The target was a CopG family transcriptional regulator from Chromatiales.

Target sequence: MKLSRTQQKQVNIRLDDETLERLDTCRTELRDQFANIPTRSDVVRMAIEEFLEKRGVGTGRGPTS

Starting nanobody, numbered sequentially along the chain: QVQLVETGGGSVQAGDSLTLSCAASERIDRIDTLGWYRQVPGKEREPVAALLISIGKTNYADSVEGRFTISRDNAKNTMYLRMSSLKPEDTAVYYCAAISGVLTRNPEIYWGQGTQVTVSS

This is the structural model for those sequences.
Amino acid sequence: MKLSRTQQKQVNIRLDDETLERLDTCRTELRDQFANIPTRSDVVRMAIEEFLEKRGVGTGRGPTS
Amino acid sequence: QVQLVETGGGSVQAGDSLTLSCAASERIDRIDTLGWYRQVPGKEREPVAALLISIGKTNYADSVEGRFTISRDNAKNTMYLRMSSLKPEDTAVYYCAAISGVLTRNPEIYWGQGTQVTVSS
């Protein structure tokens, strides 16, 4: 069951300048798919969701007994 | 195997509102991004609006911000573009798109056939 209500809390992370530069490069490349340059937060949130989904934590759970 | 069909296009006057619909023939389970694009003859297709499904956020091109709203009815496999305060420069063929793997090197993009919107001054 997915949560339908929004429960958002702020998390602060520190990224070095090189990582931020690579993130900004990717943000610019995504303009066509997102109708505008997505924010750093947008890309980070999407990347976290993709990571969780690939590890089986996001929207479903694998059967383990 | 997703097939997208746009409806709701037509001719209107400047200042009017119009809502486009995009129905998917099947569930879009792998889709992480939904979008609307438009194309004027002789120009390249340009993005108009996007819904970032995984984070529940909408983005808009600067030219339509505040006038257009993208939305989705997940139960009906349908997305919408509500267009208000229409201008002659909004005249174009509008396409809906569904994107799988948007953060990957080779995203899959499924396109609709397009619907004409004509705005007369």
């Amino acid at each position: 069951m997915k949560l339908s209500r929004t429960q958002q809390k702020q998390v602060n992370i520190r990224l070095d300048d090189e990582t931020l530069e690579r993130l900004d490069t990717c943000r610019t490349e995504l303009r066509d798919q997102f109708a505008n340059i997505p924010t750093r937060s947008d890309v980070v949130r999407m990347a976290i969701e993709e990571f969780l989904e690939k590890r089986g934590v996001g929207t479903g759970r694998g059967p383990t007994s | 195997q997703v097939q997208l069909v746009e409806t709701g296009g037509g001719s209107v006057q400047a200042g009017d509102s119009l809502t486009l619909s995009c129905a998917a023939s099947e569930r879009i389970d792998r889709i992480d991004t939904l979008g609307w694009y438009r194309q004027v003859p002789g120009k390249e297709r340009e993005p108009v609006a996007a819904l970032l499904i995984s984070i529940g956020k909408t983005n808009y091109a600067d030219s339509v911000e505040g006038r257009f709203t993208i939305s989705r009815d997940n139960a009906k496999n349908t997305m919408y573009l509500r267009m208000s305060s229409l201008k002659p420069e909004d005249t174009a063929v509008y396409y809906c798109a569904a994107i799988s793997g948007v953060l990957t090197r080779n995203p899959e993009i499924y396109w609709g056939q397009g619907t004409q919107v004509t705005v007369s001054s």

Every structure and binding outcome here came from computation, and nothing was measured.

## Step 1: L52Y+I55Y+V102F

L52Y+I55Y+V102F was predicted to make a far worse binder than its parent, the starting design. In the parent's CDR2, L52 lay against target F34 and M46, and I55 against target D42, R45 and M46. In CDR3, V102 met target Q33 and F34. Three aromatic rings may have overcrowded this surface, but the variant had no reliable pose to inspect.

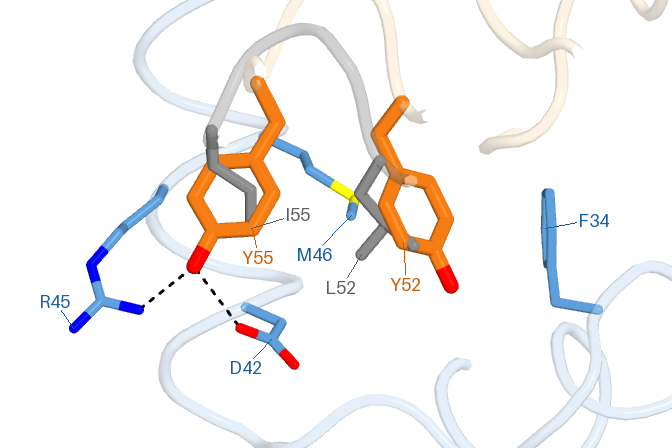
I55Y and L52Y by target F34, D42, R45 and M46, with old side chains gray, new ones orange and target residues blue. Dashes in these pictures mark polar contacts in a single prediction; the text goes by what most predictions agree on, which may be fewer bonds.

## Step 2: I55Q+N59V

The I55Q+N59V form was predicted to grip the target far less tightly. Glutamine put a polar amide into I55's snug contact, while valine replaced an asparagine that only brushed the target around F34 to P38. The complex could not be placed with confidence, and either substitution could have been responsible.

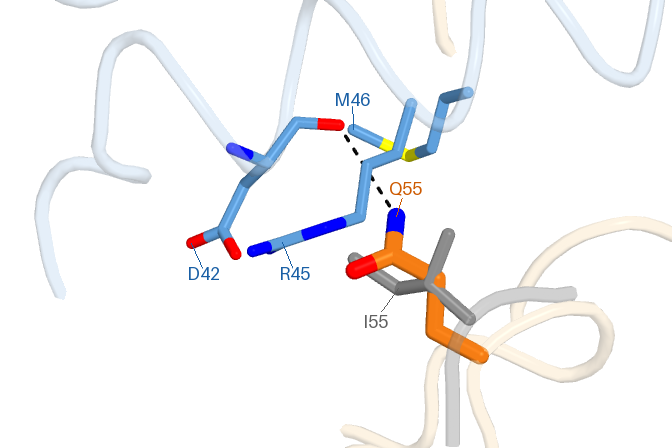
I55Q beside target D42, R45 and M46.

## Step 3: I31F

For the I31F variant, computed binding was about the same, so the parent stayed. I31, in CDR1, had no consistent partner, and the larger ring merely grazed target G62 and P63.

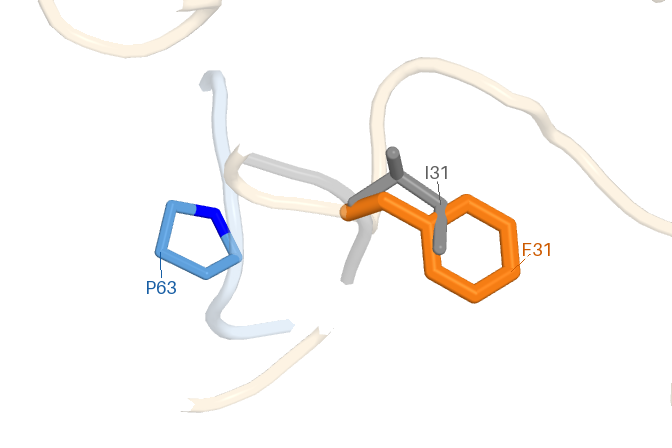
I31F near target P63.

## Step 4: N59L+L103Y

Under N59L+L103Y, the modelled interface became neither stronger nor weaker, and the pair was dropped. Leucine 59 settled against target F34 and P38, a plausible hydrophobic gain. But binder position 103 traded target M46 and A47 for E50, and framework Y37 lost its hydrogen bond to the backbone of target D32. Gains and losses may have cancelled.

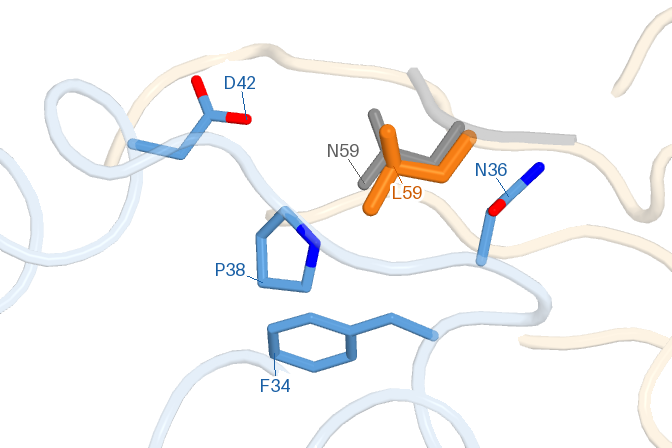
N59L among target F34, N36, P38 and D42.

## Step 5: A50S+S54D+I99Q

The predicted binding outlook for A50S+S54D+I99Q was strongly negative, and no dependable pose emerged. Binder A50 had rested on target F34, S54 on target E49, and I99 on target Q33. Two nonpolar side chains thus turned polar, and an acid arrived beside another acid. Any of these might have hurt.

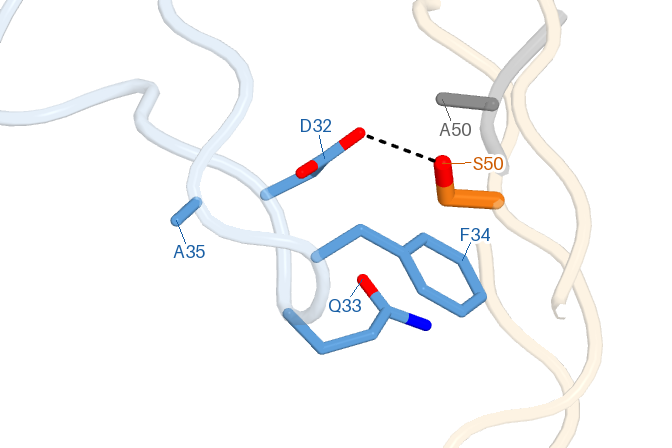
A50S beside target D32, Q33, F34 and A35.

## Step 6: L52Q

L52Q was predicted to make a better binder, and it became the parent. Glutamine kept leucine's contacts with target F34 and M46 and added a hydrogen bond to the backbone of target Q33. That bond apparently outweighed the packing lost between binder T33 and target F34, and between binder K57 and target D42.

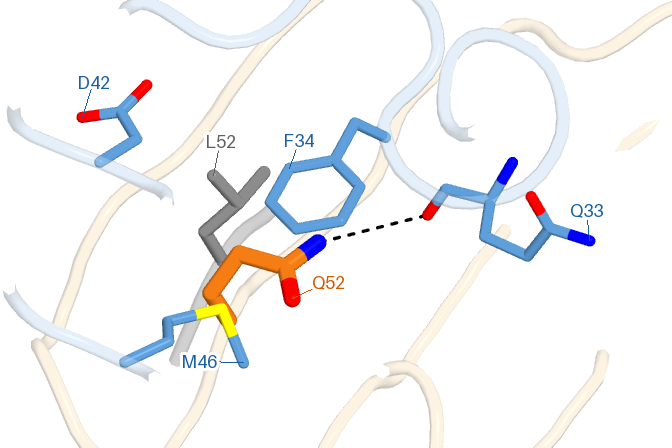
L52Q among target Q33, F34, D42 and M46.

## Step 7: Q52M+G56D

The Q52M+G56D form gripped more tightly in the prediction, and both substitutions were carried forward. Methionine gave up the new hydrogen bond, but its flexible, nonpolar chain reached target D42 as well as F34 and M46. Binder T33 and K57 recovered their packing, though Y37 stopped packing against target D32. The new aspartate lightly touched target R5, perhaps adding some charge attraction. Neither substitution was tried alone, so the credit could not be divided.

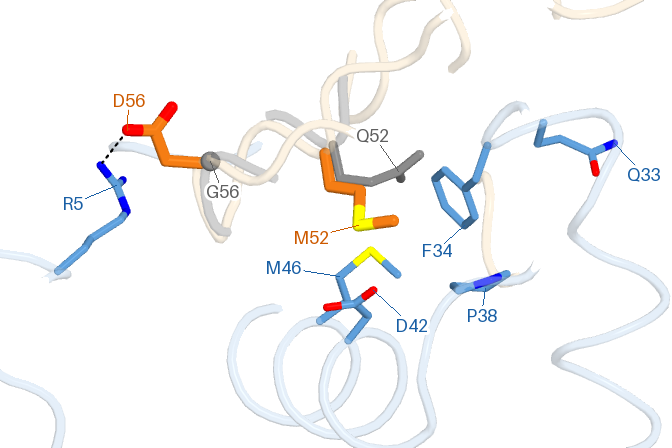
Q52M and G56D with target R5, F34, D42 and M46.

## Step 8: R30L+L103W

For the R30L+L103W variant, modelled binding was worse than the new parent's. Binder position 30 went from no stable contact to skimming target R61 and G62. Tryptophan 103 kept target M46 but exchanged A47 for V43 and E50. The big ring possibly fitted this helix less well than leucine, although the contacts alone did not explain the loss.

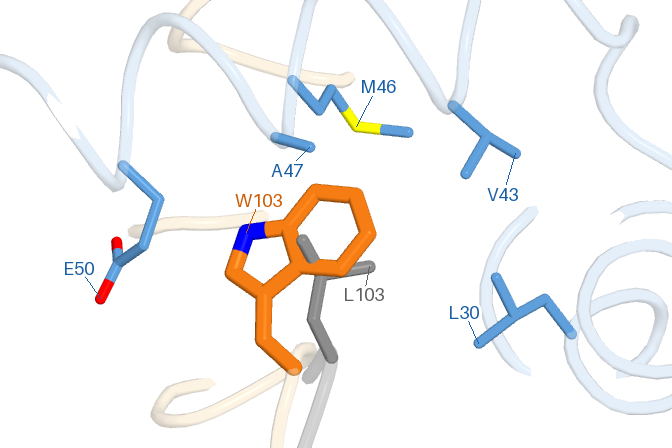
L103W against target V43, M46, A47 and E50.

## Step 9: I31F

Under I31F, now on the updated parent, the predicted interface was about as strong as before, and the substitution was left behind. Isoleucine had faintly touched target T64, and phenylalanine found no lasting partner.

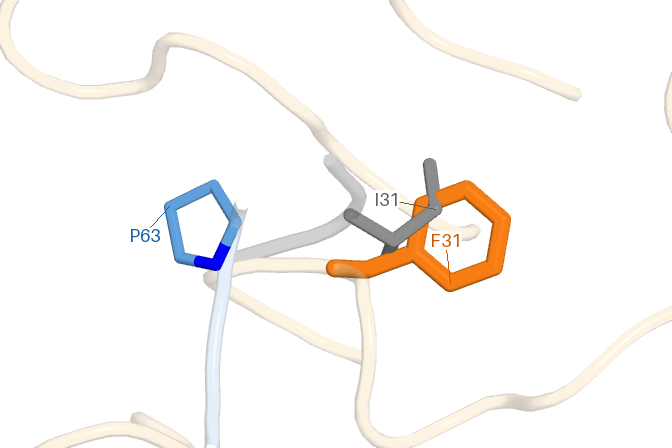
I31F with target P63.

## Step 10: I55Y

The computed binding outlook for I55Y was negative. Isoleucine had nestled against target D42, R45 and M46, with its backbone hydrogen-bonded to target R5 and R45. Tyrosine kept only the packing against R45, and binder K57 no longer packed against target D42. New contacts from binder D32 and V102 to target M46 did not compensate. Because this substitution stood alone, it suggested that the site preferred a branched aliphatic side chain to a long, polar-tipped ring.

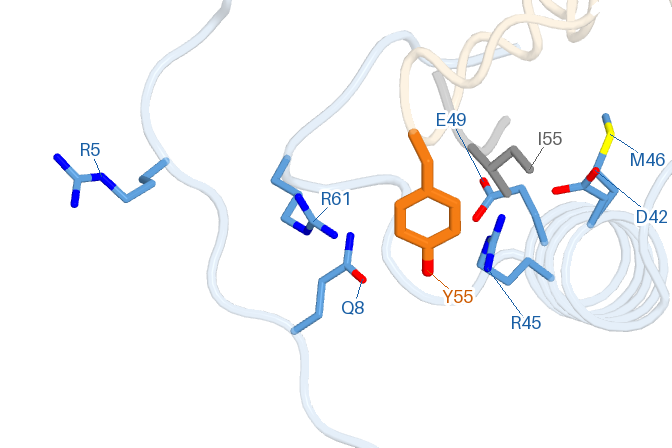
I55Y among target R5, D42, R45 and M46.

## Step 11: M52Y+I99S

M52Y+I99S was expected to be a far worse binder. Tyrosine 52 held on to target F34 and M46 but lost D42, and the small serine at 99 hardly reached target Q33. Binder L103 also came away from target A47. A new salt bridge from binder R105 to target E29 seemed a poor exchange for that packing.

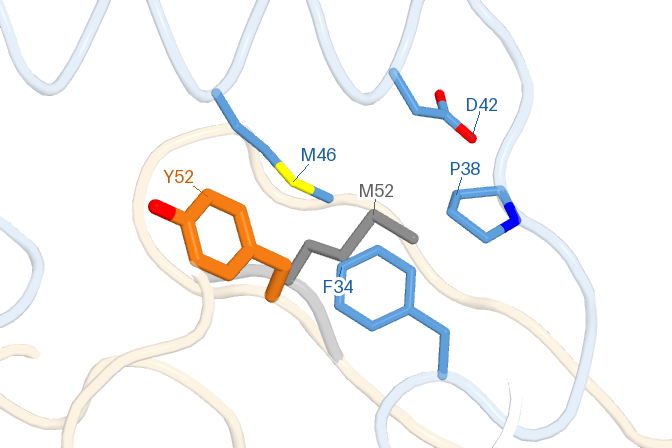
M52Y beside target F34, P38, D42 and M46.

## Step 12: R30F

The R30F form was predicted to hold the target about as tightly as the parent, and it was not kept. Neither side chain made a persistent contact, which probably explained why so drastic a chemical change mattered so little.

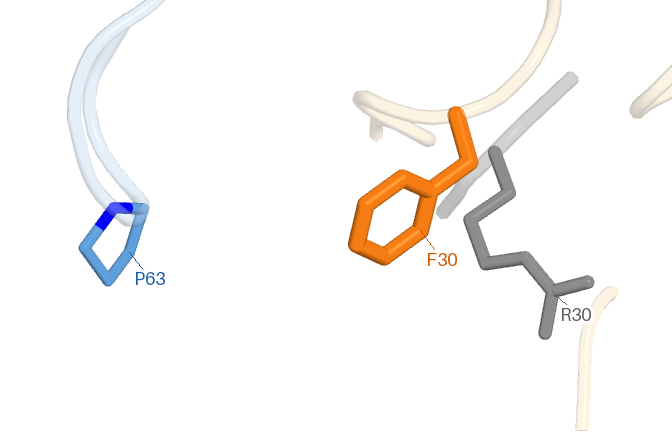
R30F near target P63.

## Step 13: S54N+D56N+L103S

For the S54N+D56N+L103S variant, predicted binding was worse. Binder position 54 still lay against target E49, while 56 lost its charge and its light touch on target R5. Serine 103 formed a hydrogen bond to target E50 but abandoned M46 and A47. Losing that hydrophobic contact was a plausible cause, though it was not isolated.

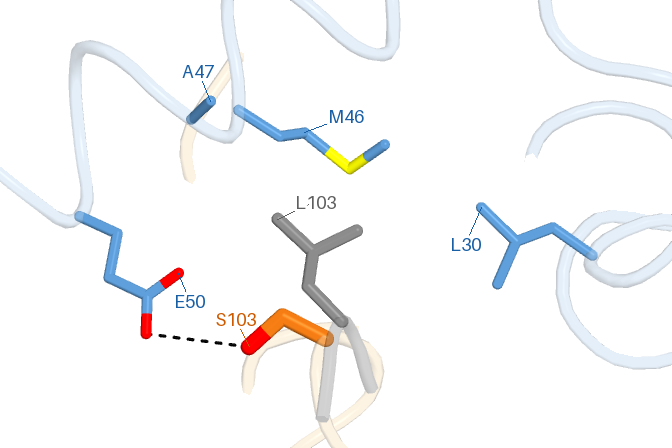
L103S by target L30, M46, A47 and E50.

## Step 14: I55T+N59Q

Under I55T+N59Q, the computed interface became far weaker, with no trustworthy placement of the binder. Threonine kept isoleucine's branching but offered less nonpolar surface to target D42, R45 and M46, while glutamine lengthened the side chain beside the target's A35 to P38 loop. As in step 2, binder positions 55 and 59 changed together, so their effects could not be separated.

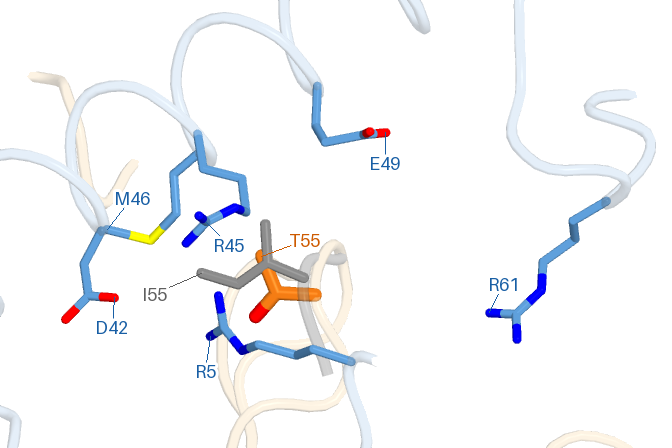
I55T with target R5, D42, R45 and M46.

## Step 15: R30V+N59G

The modelled binding outlook for R30V+N59G was unfavorable. Valine 30 just reached target P63, and binder D32 gained a contact there. N59 had lightly touched target F34 through P38 and D42, whereas glycine brushed only F34 and A35. Binder M52 also lost target D42. Since position 30 had tolerated phenylalanine, removing the side chain at 59 seemed the likelier cause.

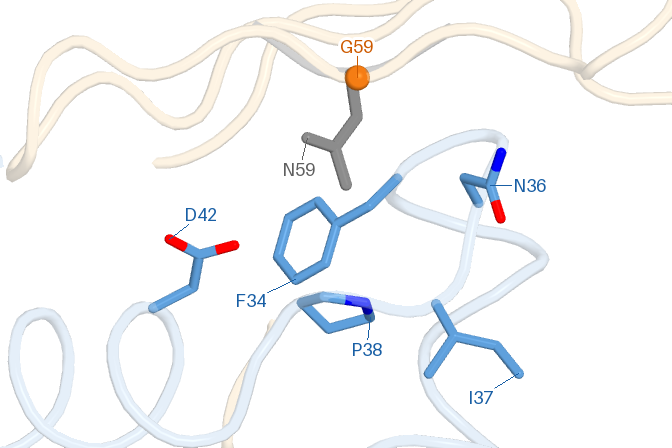
N59G beside target F34, N36, I37, P38 and D42.

## Step 16: T33E+A50I+I55F

T33E+A50I+I55F was predicted to make a far poorer binder. Binder positions 33 and 50 still met target F34, but now brought a charge and extra bulk to its ring. Phenylalanine 55 kept target R45 and M46 while losing D42 and the backbone hydrogen bonds. Binder Y37 lost its hydrogen bond too, M52 left target M46, and S54 left target E49. Such widespread losses suggested that the larger side chains had shifted the whole fit.

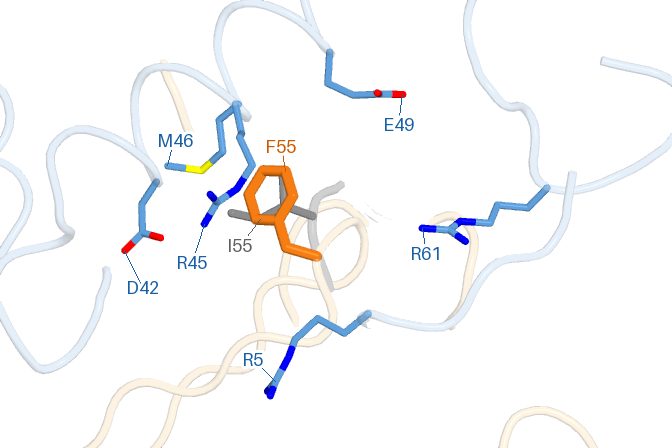
I55F among target D42, R45, M46 and E49.

## Step 17: I31F+T33V+I53V

The I31F+T33V+I53V form was predicted to grip more tightly, and it became the parent. Valine 33 kept threonine's shape but offered target F34 a methyl in place of a hydroxyl. Valine 53 grazed target R61 and G62, as isoleucine had, and position 31 moved its faint contact from target T64 to G62 and P63. Binder N59 gained a hydrogen bond to the backbone of target F34. I31F alone had been neutral, so a more hydrophobic setting for F34 was an appealing explanation, but no variant isolated it.

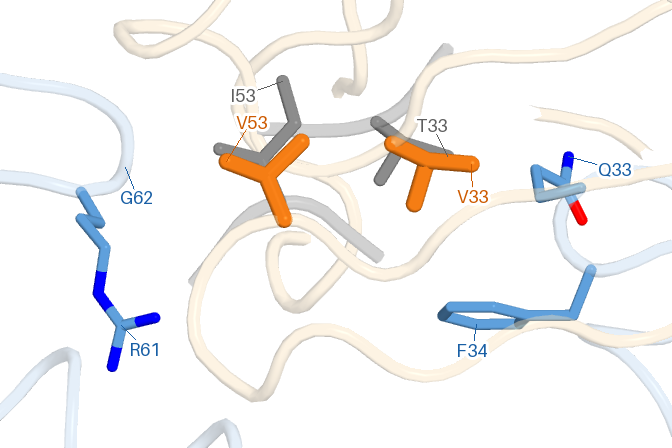
T33V and I53V with target Q33, F34, R61 and G62.

## Step 18: M52K+S54E

For the M52K+S54E variant, computed binding was far worse, and the pose was uncertain. Lysine brought a charge to where methionine had covered target F34 and M46, and glutamate put an acid next to target E49. Charge burial and repulsion were both plausible costs, even with target D42 near position 52.

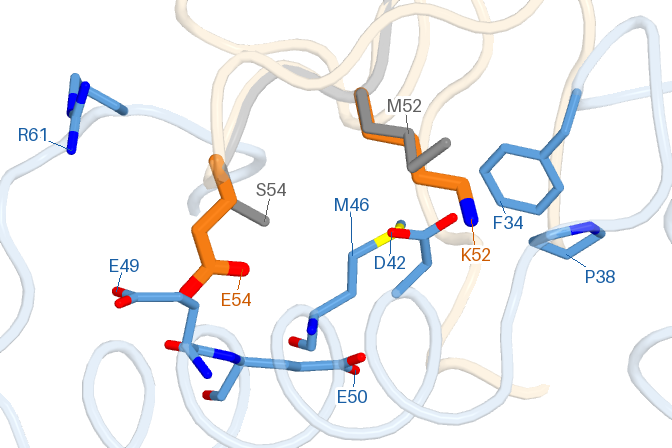
S54E and M52K, laid onto the parent's pose, by target F34, D42, M46 and E49.

## What the predictions favored

The best design came from step 17. It carried I31F+T33V+L52M+I53V+G56D and was predicted to bind far better than the start, with a confidently modelled interface.

Final sequence: QVQLVETGGGSVQAGDSLTLSCAASERIDRFDVLGWYRQVPGKEREPVAALMVSIDKTNYADSVEGRFTISRDNAKNTMYLRMSSLKPEDTAVYYCAAISGVLTRNPEIYWGQGTQVTVSS

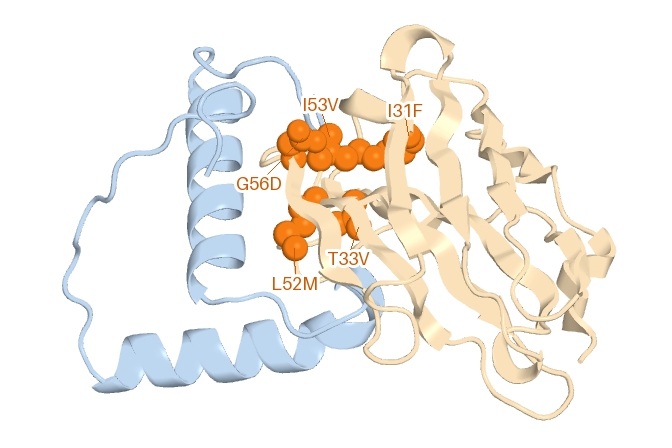
The final complex, with the target pale blue, the binder pale orange and side chains that differ from the start as orange spheres.

So what did this target want? The predictions favored modestly sized nonpolar side chains around target F34 and M46. Binder V33, A50, M52 and V102 surrounded F34, while M52, I55 and L103 covered M46, and I99 rested on target Q33. Position 52 did well with a flexible, uncharged chain, either glutamine or methionine. At 55, isoleucine was favored: every variant that replaced it fared worse, although only tyrosine was tried alone.

Polar contacts framed this patch. Binder K57 formed a salt bridge with target D42, Y37 and N59 bonded to the target's backbone, and binder Y60, A61 and D62 bonded to the target loop at A35 and N36.

The predictions disfavored variants with aromatic or polar residues at binder position 55, tyrosine or lysine at 52, an acid in place of the small serine at 54, or polar residues at 99, though most of that evidence came from combined substitutions. No variant replacing L103 improved on its parent, and single substitutions at the peripheral positions 30 and 31 changed little. A new hydrogen bond or salt bridge accompanied better predicted binding only when most of the central packing survived.